Student: The target is nucleoid-associated protein DSM04_102341 from Leeuwenhoekiella: MFGDMMGMMGKIKEAQQKAEDTKNRLETVYIDEKSSDDLLNITVSVAGAIKKIDIKDELLEDKEQLEDYLILTLNKALSRAKASYDQELAALAKEGMPDIPGLDMFK

The starting minibinder is: SKALVDELLGLTLFNTIIAMLGKLVLTLFPGMDKEKRARIKKLVKEHEGMAEEYKKMYEAEKAAYENS

Folding the sequences together gives this model.
């Protein structure tokens, strides 16, 4: 009885480590999103960190235009990142982990 | 007694496993709805607390049994 519980705890700990490793790897996976005219380029990690904002000088001449470009491009970049992040963790849960008893009780 | 020591260890492990499963779910499914996430966080905290309480009782009872 206690041996079975210790074995299960080991499997859960391994699964948590794999999930943390995946989250850390996704910090180094990048998505580039550009405005349609290439005046703004934003790079985010799949984990949701904004890594780079590259603004062409032409865009700096109109504050309102720059603000609109930022809102549009950032939201697109972060939305793609979130979708990719969720997909990677869901795939890990489905295909990359042993069947862990009791996990379904939380879904 | 030895039966009590074993029971306390079992309760400690059971509560630890439930808390660990809850934390794993929180990690694997970050997009779950806010209310369900809050319920799982509460469940994890409750079972971690019970595991810690039973662990203290287990250690005390084990020490008393071994000195008897």
């Amino acid at each position: 009885m206690f041996g079975d519980m210790m074995g299960m705890m080991g499997k859960i700990k391994e699964a948590q480590q794999k999930a943390e490793d995946t989250k850390n790897r996704l910090e180094t996976v990048y998505i580039d999103e550009k405005s349609s005219d290439d005046l703004l380029n934003i790079t985010v990690s799949v984990a949701g960190a904004i890594k780079k904002i590259d603004i062409k000088d032409e865009l700096l001449e109109d504050k309102e235009q720059l603000e609109d470009y930022l809102i549009l491009t950032l939201n697109k970049a972060l939305s793609r990142a979130k979708a990719s992040y969720d997909q990677e963790l869901a795939a890990l849960a489905k295909e990359g982990m042993p069947d862990i008893p009791g996990l379904d009780m939380f879904k | 007694s030895k039966a009590l020591v074993d029971e306390l260890l079992g309760l400690t492990l059971f509560n630890t496993i439930i808390a660990m499963l809850g934390k794993l779910v929180l990690t694997l499914f970050p997009g779950m709805d806010k209310e369900k996430r809050a319920r799982i966080k509460k469940l994890v905290k409750e079972h971690e607390g019970m595991a810690e309480e039973y662990k203290k009782m287990y250690e005390a009872e084990k020490a008393a049994y071994e000195n008897s």

The structures and binding outcomes here are computer predictions, not measurements.

In the binder's first helix, D6 touches target F2; in its second, L43 touches target F106. Is D6Y with L43M predicted to be enhancing, neutral or detrimental?

Tutor: Enhancing, so this mutant becomes the reference. Both new residues keep those partners, while binder I40 loses F106. Tyrosine may suit a phenylalanine neighbor better than charged aspartate does, but either substitution could be responsible.

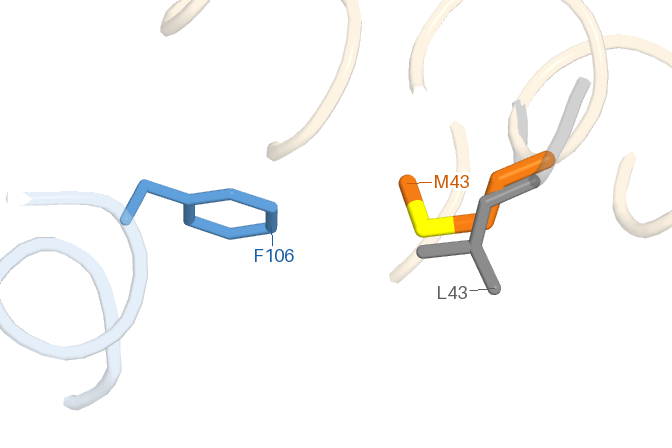
Binder L43M beside target F106, with the old side chain gray, the new one orange and the target blue. Throughout, dashed lines are the polar contacts of just the one model drawn; only those that persist from model to model count as bonds in the text.

Student: Binder L13 touches target F2, M5 and M6; R39 has no steady partner. Is the L13Y, R39K mutant expected to bind worse?

Tutor: No, better, and both carry forward. Y13 also reaches target M9, while K39 stays off the interface. A ring plausibly suits these flexible methionines, though its contribution isn't isolated.

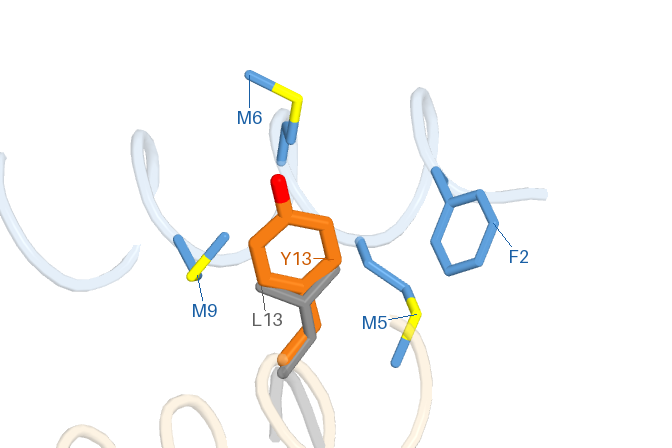
L13Y beside target F2, M5, M6 and M9.

Student: Binder L28 rests on target A93, M97 and L103. Which way, if any, does L28M move predicted binding?

Tutor: Downward, so the reference stands. Methionine picks up target A19 and L92 but loses L103. Branched leucine may fit this hydrophobic patch more snugly.

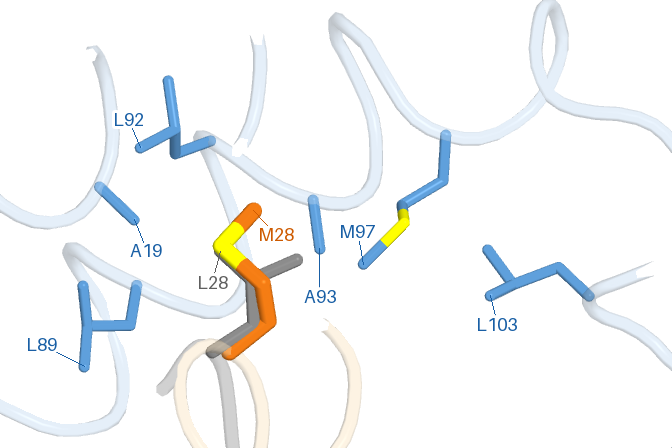
L28M among target A19, L92, A93, M97 and L103.

Student: Binder M20 lies against target M9, I12 and K13; G31, in the loop, grazes target K82 and D86. Is M20Q with G31A predicted to be neutral?

Tutor: No, strongly detrimental. The mutant cannot be placed reliably on the target, so its contacts are unknown. Losing either methionine's fit or glycine's backbone freedom could matter.

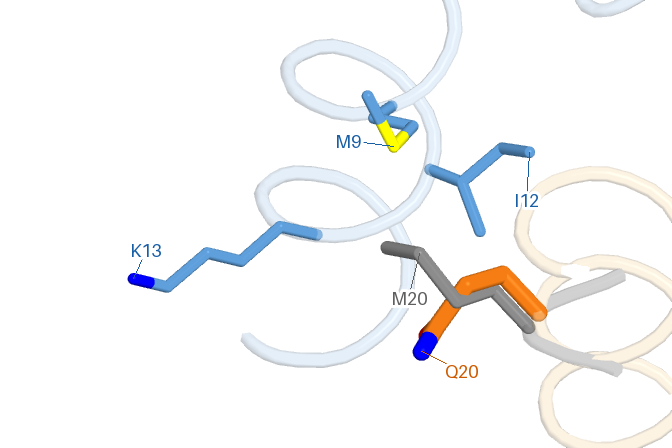
M20Q overlaid on the reference pose, beside target M9, I12 and K13.

Student: Binder G10 just brushes target F2 and M5, and K36 brushes target F106. How would you classify the predicted effect of G10F with K36V?

Tutor: Detrimental. F10 meets target M1, F2 and M5, but V36 has no steady partner, and binder T16 and L21 lose target M9 and G102, respectively. The added bulk may shift the helix, or the lysine may be missed.

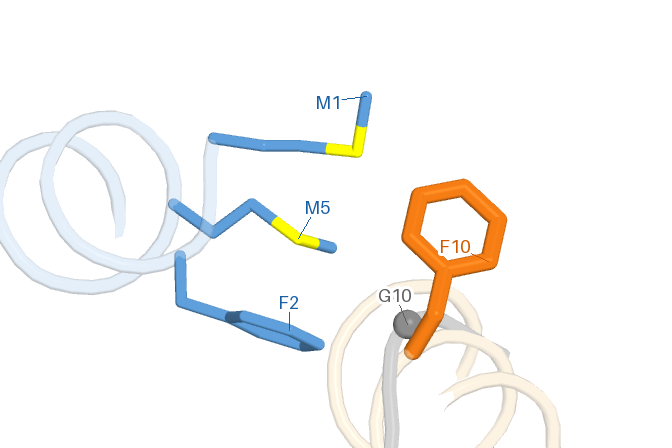
G10F beside target M1, F2 and M5.

Student: Binder L21 touches target G102 and L103. Is L21Y expected to bind worse?

Tutor: No, better, and it becomes the reference. Tyrosine contacts target I12, I100, L103 and F106 and hydrogen-bonds to the backbone of P101. It probably helps by bridging the target's first helix and its C-terminal stretch.

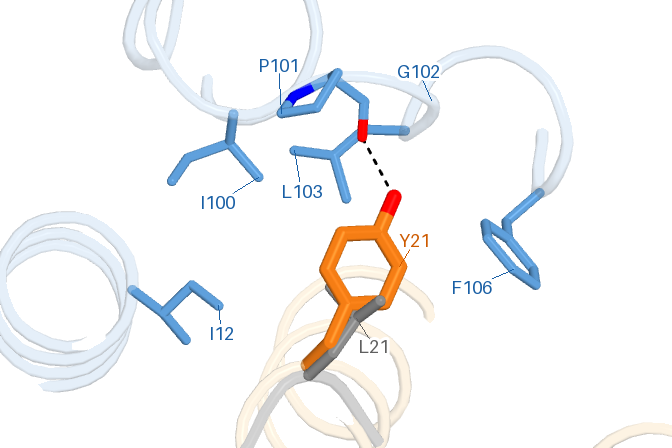
L21Y among target I12, I100, P101, L103 and F106.

Student: Binder M20 still meets target M9, I12 and K13, with G31 near target K82 and D86. Where does M20L with G31A send predicted binding?

Tutor: Sharply downward. L20 keeps those partners and A31 has no steady one, but binder Y21 loses its hydrogen bond. Either substitution might disturb the helix's seating.

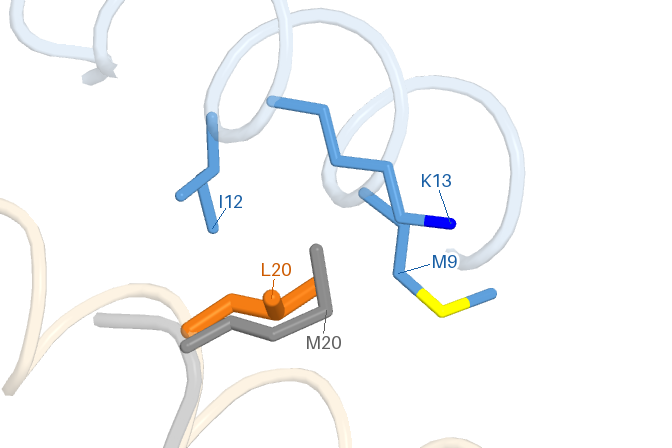
M20L beside target M9, I12 and K13.

Student: Binder Y13 covers target F2, M5, M6 and M9. Is Y13L, paired with G31H at that loop glycine, predicted to be neutral?

Tutor: No, very detrimental. L13 keeps those partners and H31 hydrogen-bonds to target D86, but binder L24 and T27 lose their hydrogen bonds to target Q16. A new bond needn't compensate for changes elsewhere.

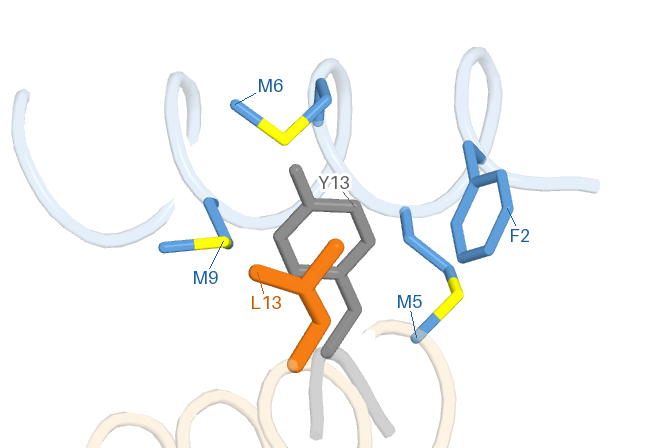
Y13L beside target F2, M5, M6 and M9.

Student: Binder Y21 hydrogen-bonds to target P101, and K36 touches target F106. What is the predicted effect of Y21F with K36L?

Tutor: Strongly detrimental. F21 stays against target I100, L103 and F106, but loses I12 and, lacking a hydroxyl, the hydrogen bond. L36 loses F106, so both substitutions are suspects.

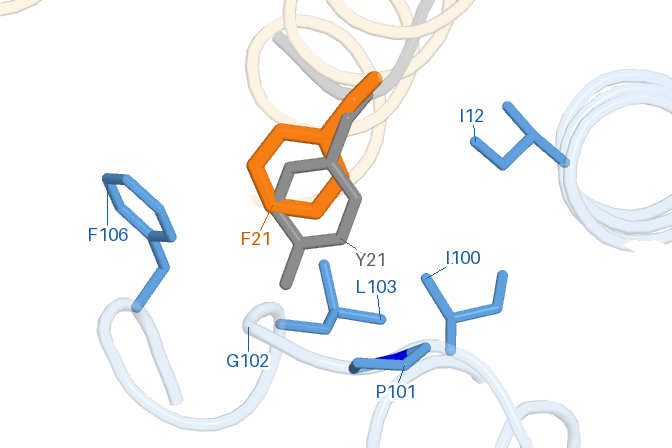
Y21F among target I12, I100, P101, L103 and F106.

Student: Binder F14 skims target M5, while M20 sits on target M9, I12 and K13. Is F14I with M20Y expected to bind worse?

Tutor: Yes, much worse, and no reliable pose emerges. Position 20 may need methionine's shape and flexibility, though it never changes alone in these mutants.

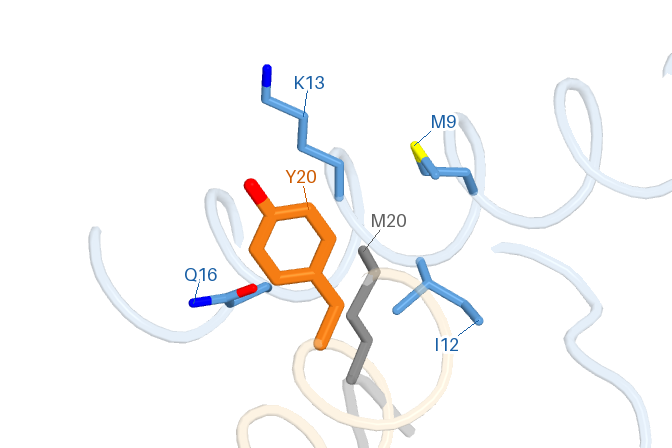
M20Y beside target M9, I12, K13 and Q16.

Student: Binder Y13 reaches target M9, and Y21 spans target I12 to F106. Which way do Y13L and Y21L together move predicted binding?

Tutor: Far downward. L13 loses M9, and L21 only grazes target I12, I100 and P101. The smaller side chains probably leave both patches underfilled.

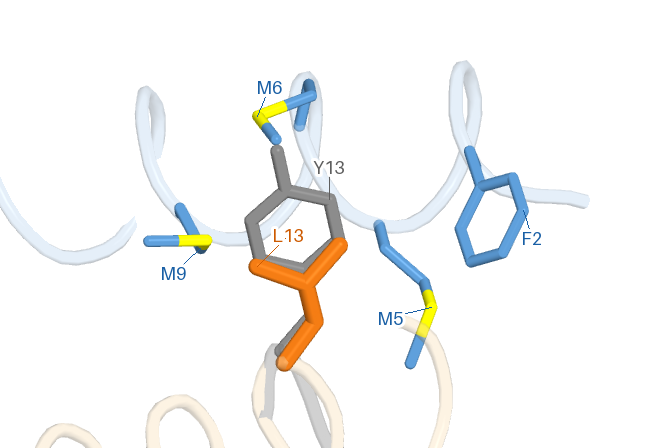
Y13L beside target F2, M5, M6 and M9.

Student: Is Y13W alone, replacing the ring against target F2, M5, M6 and M9, predicted to be neutral?

Tutor: No, highly detrimental. Tryptophan keeps only M5 and M6, and binder L9 loses target F2. The larger ring apparently fits poorly.

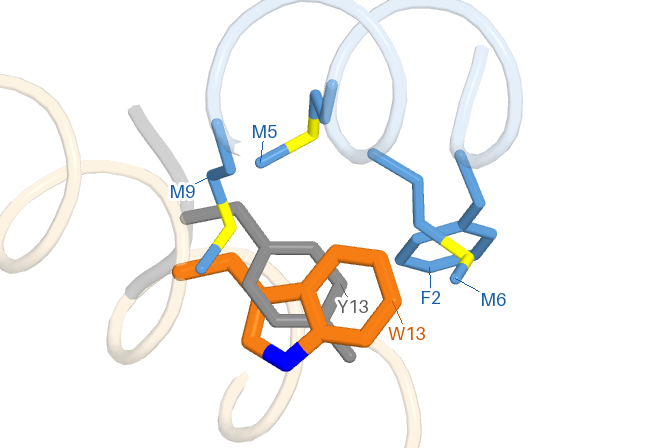
Y13W beside target F2, M5, M6 and M9.

Student: Take Y13F at that same patch, with V25A, where the binder's valine touches target F106. How is that mutant predicted to fare?

Tutor: Very poorly. Both positions keep their partners, though binder L24 loses target I100 and its backbone hydrogen bond to Q16. The contacts don't reveal whether the hydroxyl or valine's bulk matters more.

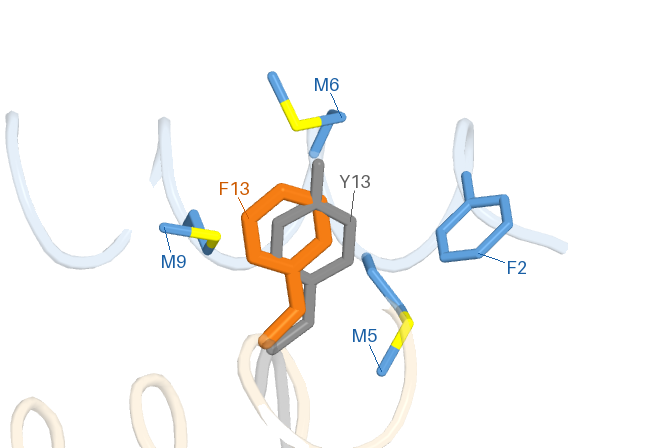
Y13F beside target F2, M5, M6 and M9.

Student: Binder Y21 bridges target I12 and the C-terminal stretch; F29, in the loop, touches target A90, A93, L103, F106 and K107. Is Y21L with F29M expected to bind worse?

Tutor: Yes, far worse. L21 retains only I12 and F106, and M29 merely brushes K107. Removing both rings probably loosens the hold on that stretch.

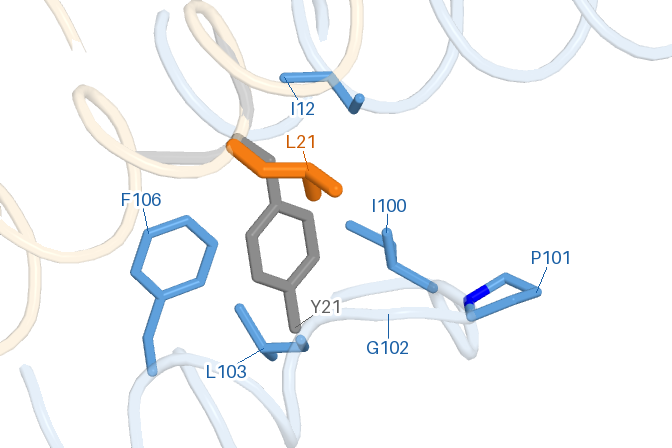
Y21L among target I12, I100, P101, L103 and F106.

Student: Binder L28 and F29 both touch target A93 and L103. In what direction does L28M with F29W move predicted binding?

Tutor: Downward. Both keep A93 but lose L103, W29 also gives up target F106, and binder Y21 loses its hydrogen bond. As with L28M alone, leaving L103 may be costly.

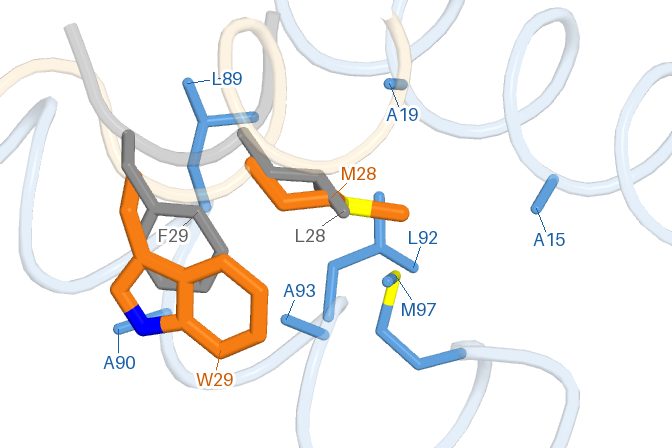
L28M and F29W near target A15, A19, L92, A93 and M97.

Student: Binder L9 touches target F2, and L24 nestles among target I12, A15, Q16 and I100. Is L9M with L24N predicted to be neutral?

Tutor: No, severely detrimental, with no trustworthy pose. Polar asparagine in a largely hydrophobic site is the likelier cause, though L9M may contribute.

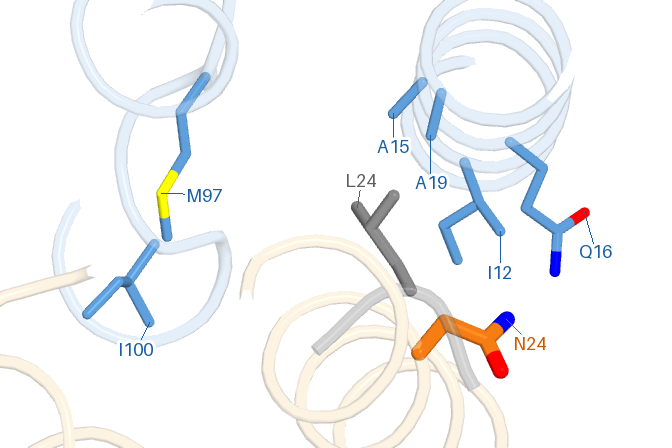
L24N among target I12, A15, Q16 and I100.

Student: Binder P30, in the loop, rests on target Y85 and L89. How would you classify the predicted effect of P30S?

Tutor: Strongly detrimental. Serine keeps Y85 and hydrogen-bonds to target D86, but loses L89. Proline probably supplies both nonpolar packing and a rigid turn.

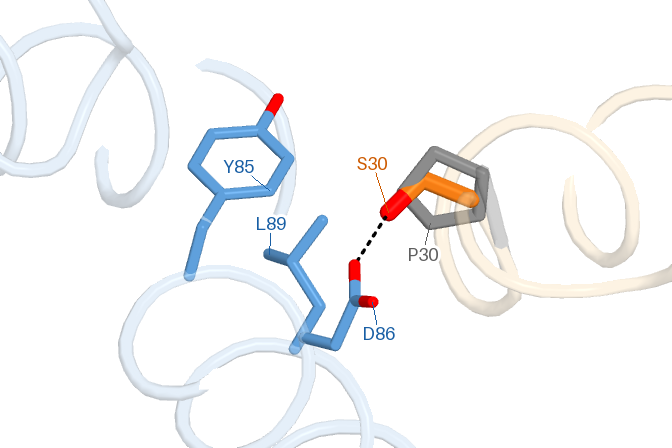
P30S beside target Y85, D86 and L89.

Student: Which design is best overall?

Tutor: The reference carrying D6Y, L13Y, L21Y, R39K and L43M, predicted to bind far better than the start, with a confidently modelled interface: SKALVYELLGLTYFNTIIAMYGKLVLTLFPGMDKEKRAKIKKMVKEHEGMAEEYKKMYEAEKAAYENS

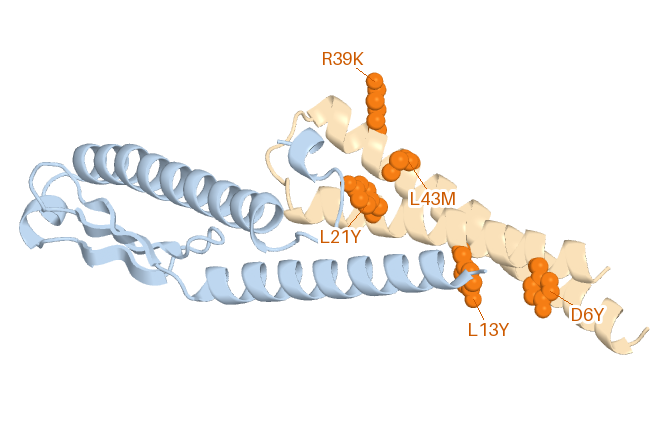
The final complex, target pale blue and binder pale orange, with substituted side chains as orange spheres.

Student: What does this target want from a binder?

Tutor: The predictions favor a largely hydrophobic helix face with well-fitted rings. Binder Y6 and L9 meet target F2, and Y13 covers F2 and the nearby methionines. Y21, the best-supported gain, packs between target I12 and the C-terminal stretch while hydrogen-bonding to the P101 backbone.

They also favor keeping binder M20 and L24 against the target's first helix, T27 hydrogen-bonded to target Q16, L28 and F29 against target A93 and L103, and P30 against target Y85 and L89. Binder V25, K36 and G31 are safest retained, though their evidence comes only from paired substitutions.

They disfavor tryptophan at binder position 13, leucine at 21, methionine at 28 and serine at 30, and probably polar residues at 20 or 24. Extra bulk or a new hydrogen bond is not enough if the surrounding packing suffers.